The starting design is a nanobody of 124 residues, modelled against a nuclear transport factor 2 family protein from Vibrio cholerae. Every structure and binding outcome described here comes from computation rather than experiment.

Target sequence: MYDNLLYQKTKKYVEYFDRKDLDAIKSLLSESFKLIDPSVELVGKDKVLSYINEIFESVDKFGFKAVNVFVFHRVSVIEFKLTLGDTEIVGADIIDWDHQNKMKEMRAYLYQTAVYE

Starting nanobody: DVQLVESGGGLVHPGGSLRLSCAASGRTSRILAMGWFRQAPGKDREFVAAIRRRTGKTYYADSVQGRFTISRDNDKNSVYLQMNSLKPEDTAVYYCAASPYPFLSETNEGLVYWGRGTQVTVSS

Folding the sequences together gives this model.
């Protein structure tokens, strides 16, 4: 069932990211939050929020939707679709939660799907 | 679906300058970042410089900071790399890169389109 606290917080992250709510995203992050994706490795909440804001600023047409959300112990997995303009990028976010129920680390994997006309 | 064509490579003496150009064609409306990577013989391909399409923000590898300048012409779907104060260590094949993601990385293979490369040789 989907009443686990970390499951609900993971779904909130998806919602916050989809609507570009940086302050709401910030509330989920630990001070030493670490982001690893194919482009960067960043340590520190403020550096990661700045990086996220650059993604938000990159296009007019933006979206972020979960295909699936899974939680095992203190690890979340989001299978997602990211809309950047005319491009859809798919991938997975793996999130480690700390004992204060803040995001400690995210490992993101991204792929480009077929390009649309 | 996105094609990249580099030009401007060549042979130059140490301390000289070159300007590389890269023109994108095809589905260019999807490009959010463009930039340059380089590969010297026997070495891994390395990041040189990138520019965000929408904001124009630029990023440089430490080894070229202050000597190279990336610029863009969005109307021509082109980027340029002005390379000044060239050193023998800058000798490499220079590859244009473009991505539908705002950040370029060589490890993000599924999100990067590559040009054919242009040779830059810095030699006495």
């Amino acid at each position: 069932m989907y009443d686990n606290l970390l499951y609900q917080k993971t779904k909130k992250y998806v919602e916050y990211f989809d609507r570009k709510d940086l302050d709401a995203i910030k509330s989920l992050l630990s001070e030493s939050f670490k982001l690893i994706d194919p482009s960067v490795e960043l340590v520190g909440k403020d550096k990661v929020l700045s990086y996220i804001n650059e993604i938000f600023e990159s296009v007019d047409k933006f979206g972020f939707k979960a295909v699936n959300v899974f939680v095992f112990h203190r690890v979340s997995v989001i299978e997602f679709k990211l809309t950047l303009g005319d491009t859809e990028i798919v991938g997975a976010d793996i999130i480690d939660w700390d004992h204060q129920n803040k995001m400690k680390e995210m490992r993101a994997y991204l792929y480009q799907t077929a390009v649309y006309e | 679906d996105v094609q990249l064509v580099e030009s401007g490579g060549g042979l130059v003496h140490p301390g000289g300058s070159l300007r590389l150009s890269c023109a994108a064609s095809g589905r260019t409306s999807r490009i959010l970042a463009m930039g340059w990577f380089r590969q010297a013989p026997g070495k891994d391909r390395e990041f040189v410089a990138a520019i965000r399409r929408r904001t124009g923000k630029t990023y440089y590898a430490d080894s070229v900071q202050g000597r190279f300048t990336i610029s863009r012409d969005n109307d021509k779907n082109s980027v340029y790399l002005q390379m000044n104060s060239l050193k023998p260590e800058d000798t490499a094949v220079y590859y244009c890169a473009a991505s539908p993601y705002p950040f370029l990385s060589e490890t993000n293979e599924g999100l990067v389109y590559w040009g054919r490369g242009t040779q830059v040789t810095v030699s006495s």

Residues are numbered sequentially along each chain, without an antibody scheme. The binder's CDR2 faces an acidic helix and the loop after it, where Arg52, Lys57 and Tyr59 converge on target Glu54, and Arg54 pairs with target Asp60. CDR3 lays Tyr101, Pro102 and Phe103 on a largely hydrophobic surface formed by that helix and nearby strands, then passes the target loop at Pro38 and Ser39 and reaches target Gln112. From CDR1, Leu32 rests against target Val59 and Leu84. Each candidate is built from the best design so far, called the baseline, and compared with it.

The first candidate, Ile31Thr + Ala33Val, replaces two CDR1 residues that make no lasting contact with the target. The variant is predicted to bind about as strongly as the baseline, and it is not kept. Neither new side chain engages the target, which probably explains the indifference, although binder Tyr101 shifts from target Leu84 to Leu82.

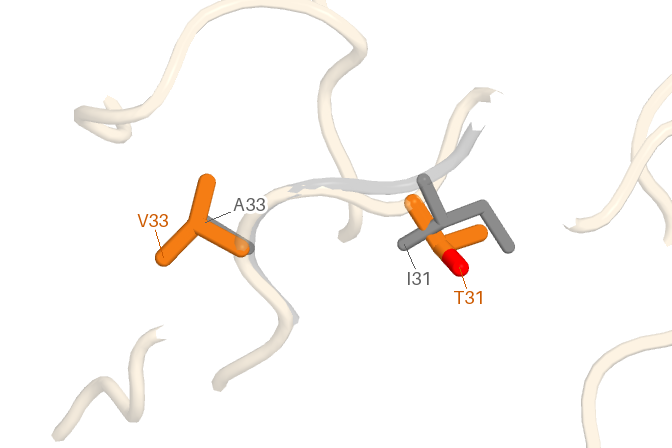
Ile31Thr + Ala33Val is shown with old side chains in gray and new ones in orange, while target residues, blue in close-ups, lie too far away to be drawn. Throughout, dashed lines are the polar contacts of just the one model drawn; the discussion ignores those that don't recur across predictions.

Ile31Thr + Thr107Glu joins the same CDR1 replacement to one in CDR3, where Thr107 hydrogen-bonds to the backbone of target Pro38. The prediction is a better binder, and this becomes the baseline. Thr31 stays clear of the target, and Glu107 gives up the hydrogen bond and only grazes Pro38. The contacts do not explain the gain, though they suggest that this bond is dispensable.

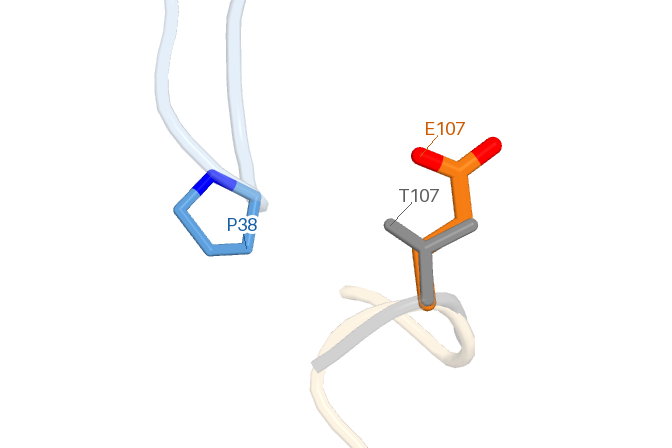
Thr107Glu is shown beside target Pro38.

Arg54Phe + Pro102Arg alters CDR2 and CDR3. Binder Arg54 lies along target Ser58 and Val59, hydrogen-bonds to the Val59 backbone and forms a salt bridge with Asp60, while binder Pro102 sits against target Ile55 and Ser58. With these replacements, the predicted hold on the target loosens greatly, and the baseline stands. The variant has no reliable placement from which to read contacts. Plausibly, phenylalanine forfeits the charge pair while arginine forces a long, charged group into a compact site.

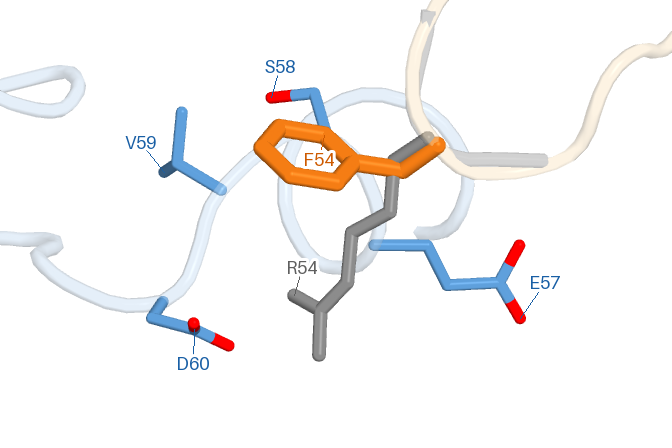
Arg54Phe is laid onto the earlier design's pose near target Glu57, Ser58, Val59 and Asp60.

Ser105Asn + Leu111Gly lies within CDR3. Ser105 hydrogen-bonds to the backbone of target Pro38 and touches Ser39, and binder Leu111 nestles among target Ile89, Tyr111 and Gln112. The change seems to hurt predicted binding badly and is dropped. No dependable bound arrangement emerges. Removing the leucine side chain probably costs hydrophobic burial, although the larger asparagine may also fit poorly.

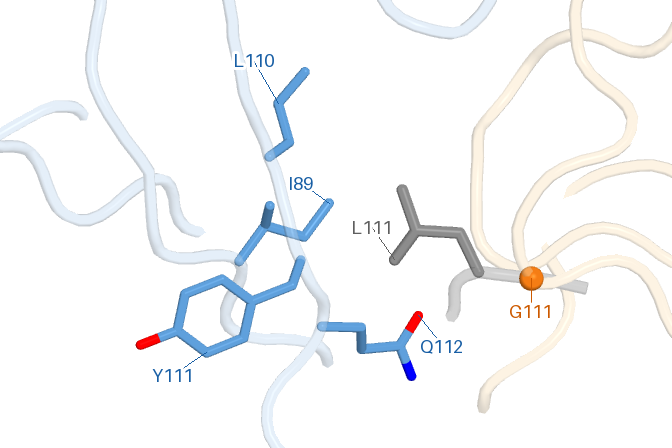
Leu111Gly is shown with target Ile89, Leu110, Tyr111 and Gln112.

In Lys57Arg + Ser105Gly, the binder replaces the CDR2 lysine that pairs with target Glu54 and the serine that meets target Pro38 and Ser39. This variant is expected to bind less strongly than the baseline, which stays in place. Arg57 keeps the salt bridge and adds packing against Glu54, whereas Gly105 scarcely reaches the target loop. The lost serine contacts are therefore the likelier cause, perhaps together with the greater flexibility of glycine.

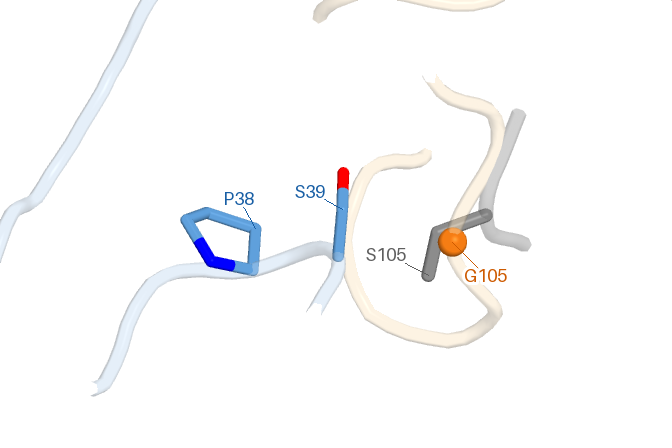
Ser105Gly is shown next to target Pro38 and Ser39.

Arg52Leu + Asn108Thr replaces a CDR2 arginine that also forms a salt bridge with target Glu54, and a CDR3 asparagine resting on target Pro38. The computed result is a far poorer binder, so neither replacement is kept. The complex cannot be modelled with confidence. Leucine cannot pair with a carboxylate, which makes it a reasonable suspect, but its effect is not separated from that of the threonine.

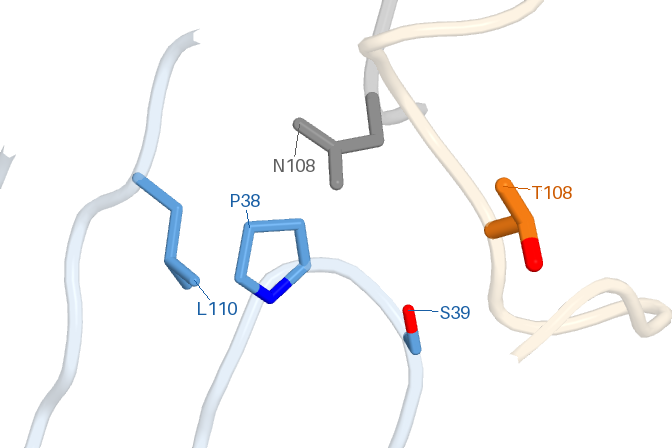
Asn108Thr is laid onto the earlier design's pose with target Pro38, Ser39 and Leu110.

Lys57Arg + Pro100Leu again replaces the lysine facing target Glu54, now with the CDR3 proline that touches target Thr87. The modelled hold on the target tightens, and both replacements enter the baseline. Arg57 lies against Glu54 and forms salt bridges with both it and target Glu57, while Leu100 spans target Thr87 and Gln112. The broad guanidinium group and the longer hydrophobic side chain may each cover more of the surface. Other contacts shift too: binder Phe103 gains target Ile55, for example, while binder Tyr101 loses Ile55 and Ile89.

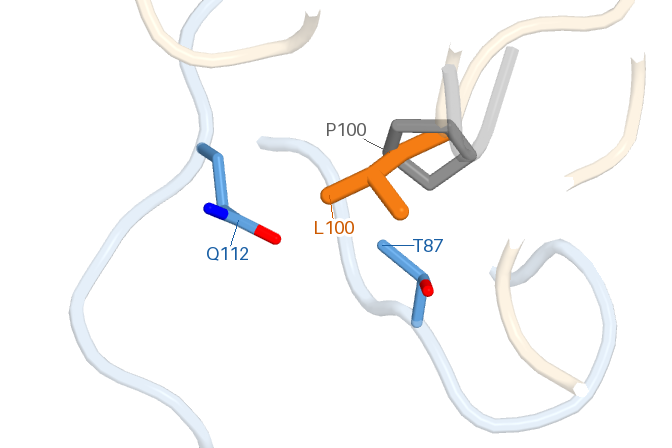
Pro100Leu is shown with target Thr87 and Gln112.

Leu100Ile + Gly110Asp changes that leucine on target Thr87 and Gln112, along with a CDR3 glycine whose backbone hydrogen-bonds to Gln112. The change appears to hurt computed binding and is not retained. Both new residues keep the contacts of the old ones, so these offer no clear explanation. Isoleucine branches near the backbone and aspartate allows fewer conformations than glycine, so either might strain the loop.

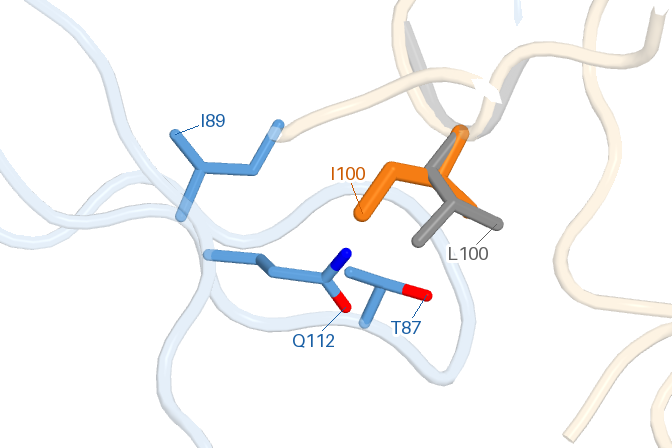
Leu100Ile is shown with target Thr87, Ile89 and Gln112.

Leu100Ile + Leu104Phe combines the same replacement beside target Thr87 and Gln112 with one at a CDR3 leucine that has no steady partner. The variant is predicted to bind far less strongly, and the baseline is unchanged. Ile100 keeps its partners, and the backbone of Phe104 hydrogen-bonds to target Ser39. However, binder Phe103 loses target Ile55, binder Ser105 loses target Ser39, and binder Arg54 loses its bond to the target backbone. The bulky ring may be displacing neighbouring parts of the interface.

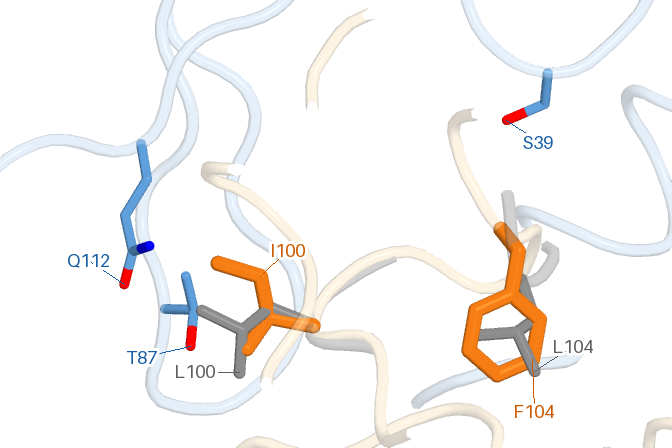
Leu100Ile + Leu104Phe is shown with target Ser39, Thr87 and Gln112.

Leu104Phe + Glu107Thr replaces the same non-contacting leucine and restores threonine where Glu107 now rests on target Pro38. This is computed to be a much poorer binder and is set aside. Phe104 only brushes target Ser39, Thr107 only brushes Pro38, and binder Arg54 again loses its backbone bond. Large losses in both Phe104 candidates cast suspicion on the ring, although neither tests it alone.

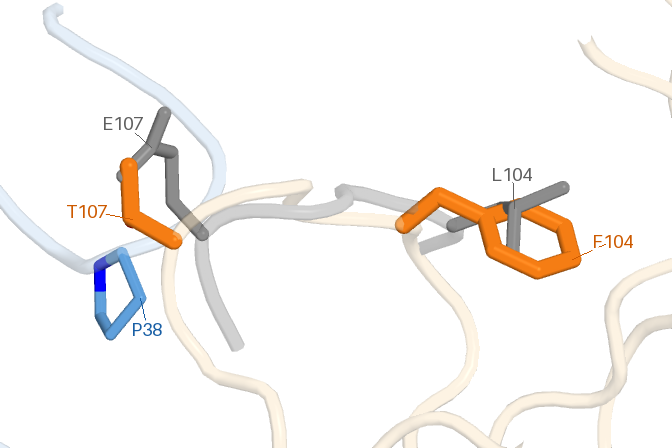
Leu104Phe + Glu107Thr is shown near target Pro38.

Glu107Thr + Gly110Asp changes the binder's glutamate on target Pro38 and its glycine bonded to target Gln112. With this pair the predicted hold loosens, and the baseline remains. Thr107 recovers its hydrogen bond to the Pro38 backbone, and Asp110 keeps the Gln112 bond while touching target Tyr111. Elsewhere, hydrogen bonds disappear from binder Tyr101 to target Tyr51 and from binder Asn108 to target Ser39. These losses may outweigh the local gains.

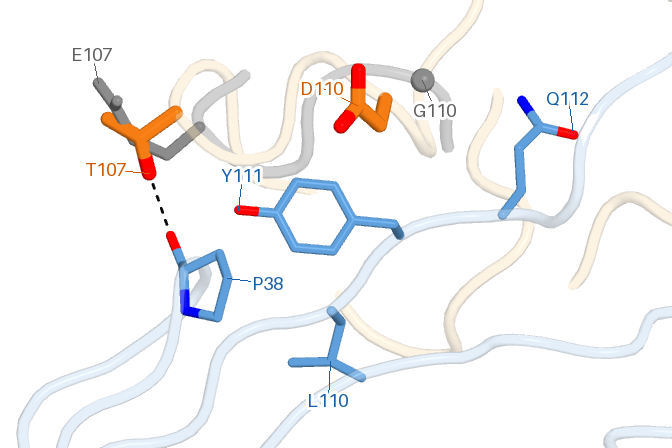
Glu107Thr + Gly110Asp is shown with target Pro38, Leu110, Tyr111 and Gln112.

Arg54Lys + Asn108Leu replaces the arginine spanning target Ser58, Val59 and Asp60, and the asparagine that touches target Pro38 and hydrogen-bonds to Ser39. The change seems to help predicted binding, and both replacements are carried forward. Lys54 keeps the packing and the Asp60 salt bridge but not the Val59 backbone bond, and Leu108 keeps only the Pro38 contact. No new contact accounts for the gain. Leucine may simply suit the nonpolar proline ring better, while lysine preserves the charge pair.

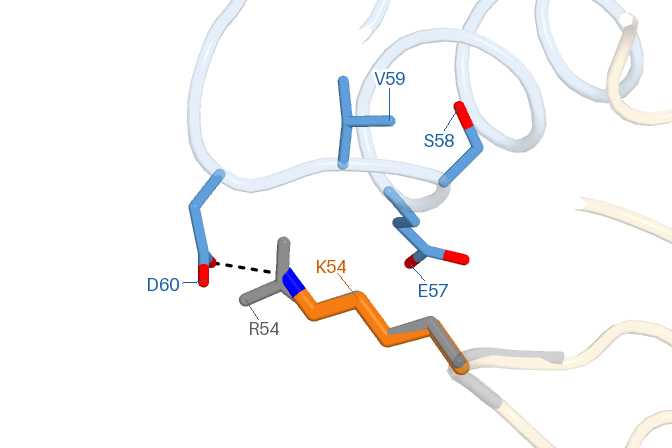
Arg54Lys is shown with target Glu57, Ser58, Val59 and Asp60.

Arg52His + Leu111His puts histidine in place of the arginine paired with target Glu54 and the leucine lying on target Ile89 and Gln112. The variant is expected to bind much less strongly than the baseline and is discarded. Its position on the target is uncertain. Histidine is shorter than arginine and mostly neutral, yet more polar than leucine, so it probably serves neither role well.

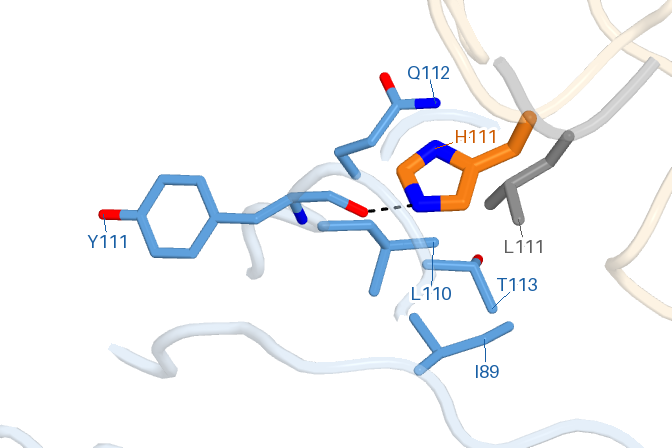
Leu111His is shown with target Ile89, Leu110, Tyr111, Gln112 and Thr113.

Pro102Gly + Gly110Gln replaces the CDR3 proline against target Ile55 and Ser58, and a glycine that now only skims target Gln112. The prediction is a far poorer binder, so the baseline holds. No trustworthy bound structure is obtained. Losing the proline ring could remove both packing and loop rigidity, and position 110 may tolerate side chains poorly.

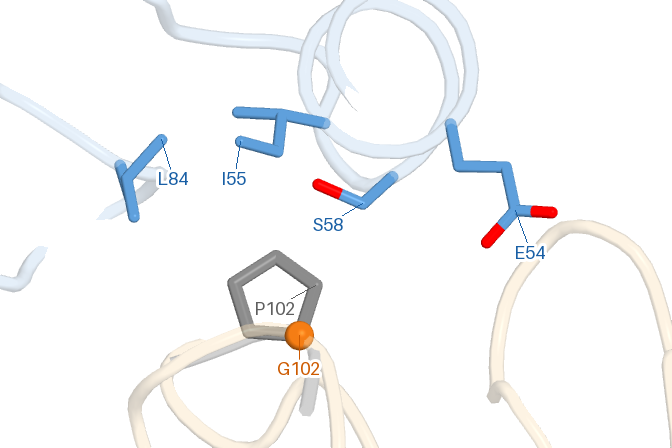
Pro102Gly is shown with target Glu54, Ile55, Ser58 and Leu84.

Leu32Phe + Lys54Arg enlarges the CDR1 residue against target Val59 and Leu84, and restores arginine where lysine meets target Ser58, Val59 and Asp60. The computed hold loosens sharply, and the candidate is not kept. Phe32 retains the same partners, while Arg54 keeps the salt bridge and adds hydrogen bonds to the backbones of target Glu57 and Val59, so the contacts do not explain the loss. Because earlier baselines accommodate Arg54, crowding by Phe32 is the more plausible cause.

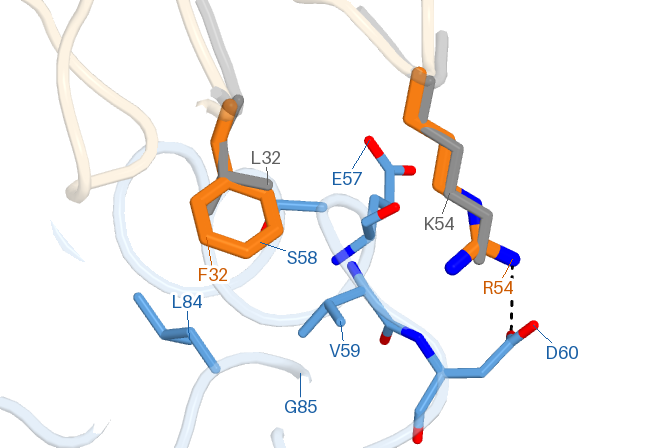
Leu32Phe + Lys54Arg is shown with target Glu57, Ser58, Val59, Asp60 and Leu84.

The best design overall carries Ile31Thr + Arg54Lys + Lys57Arg + Pro100Leu + Thr107Glu + Asn108Leu. It is predicted to bind far better than the starting design, and its interface is modelled with confidence.

Final nanobody: DVQLVESGGGLVHPGGSLRLSCAASGRTSRTLAMGWFRQAPGKDREFVAAIRRKTGRTYYADSVQGRFTISRDNDKNSVYLQMNSLKPEDTAVYYCAASLYPFLSEELEGLVYWGRGTQVTVSS

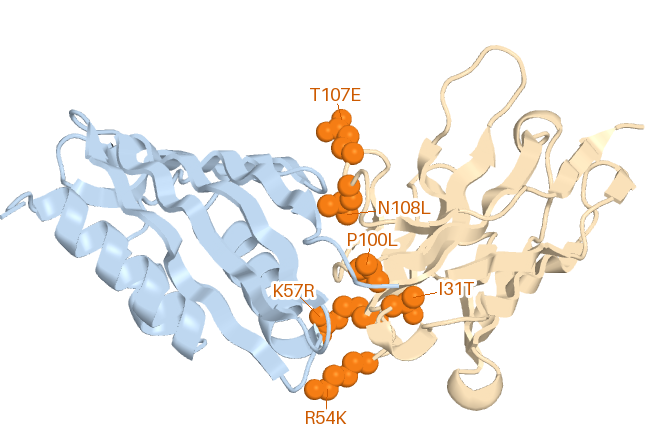
The whole final complex is shown with the target in pale blue, the binder in pale orange and the side chains that differ from the start as orange spheres.

Against this target, the predictions favor a positively charged CDR2. Binder Arg52 and Arg57, supported by a hydrogen bond from Tyr59, meet target Glu54, and binder Lys54 meets target Asp60. They also favor a closely fitted hydrophobic centre, with binder Tyr101, Pro102 and Phe103 against the helix and strands, flanked by leucines at positions 32, 100 and 111. At the target's Pro38 loop, the preferred binder residues are a small hydrogen-bonding Ser105, Glu107 and a nonpolar Leu108.

Because the replacements come in pairs, the role of each remains an inference. With that caution, the predictions argue against removing the positive charge at binder position 52 or 54, placing phenylalanine at 32 or 104, using isoleucine at 100, or giving up Pro102, Ser105, Gly110 or Leu111. They favor preserving charge pairing and the fit of CDR3 over adding individual hydrogen bonds.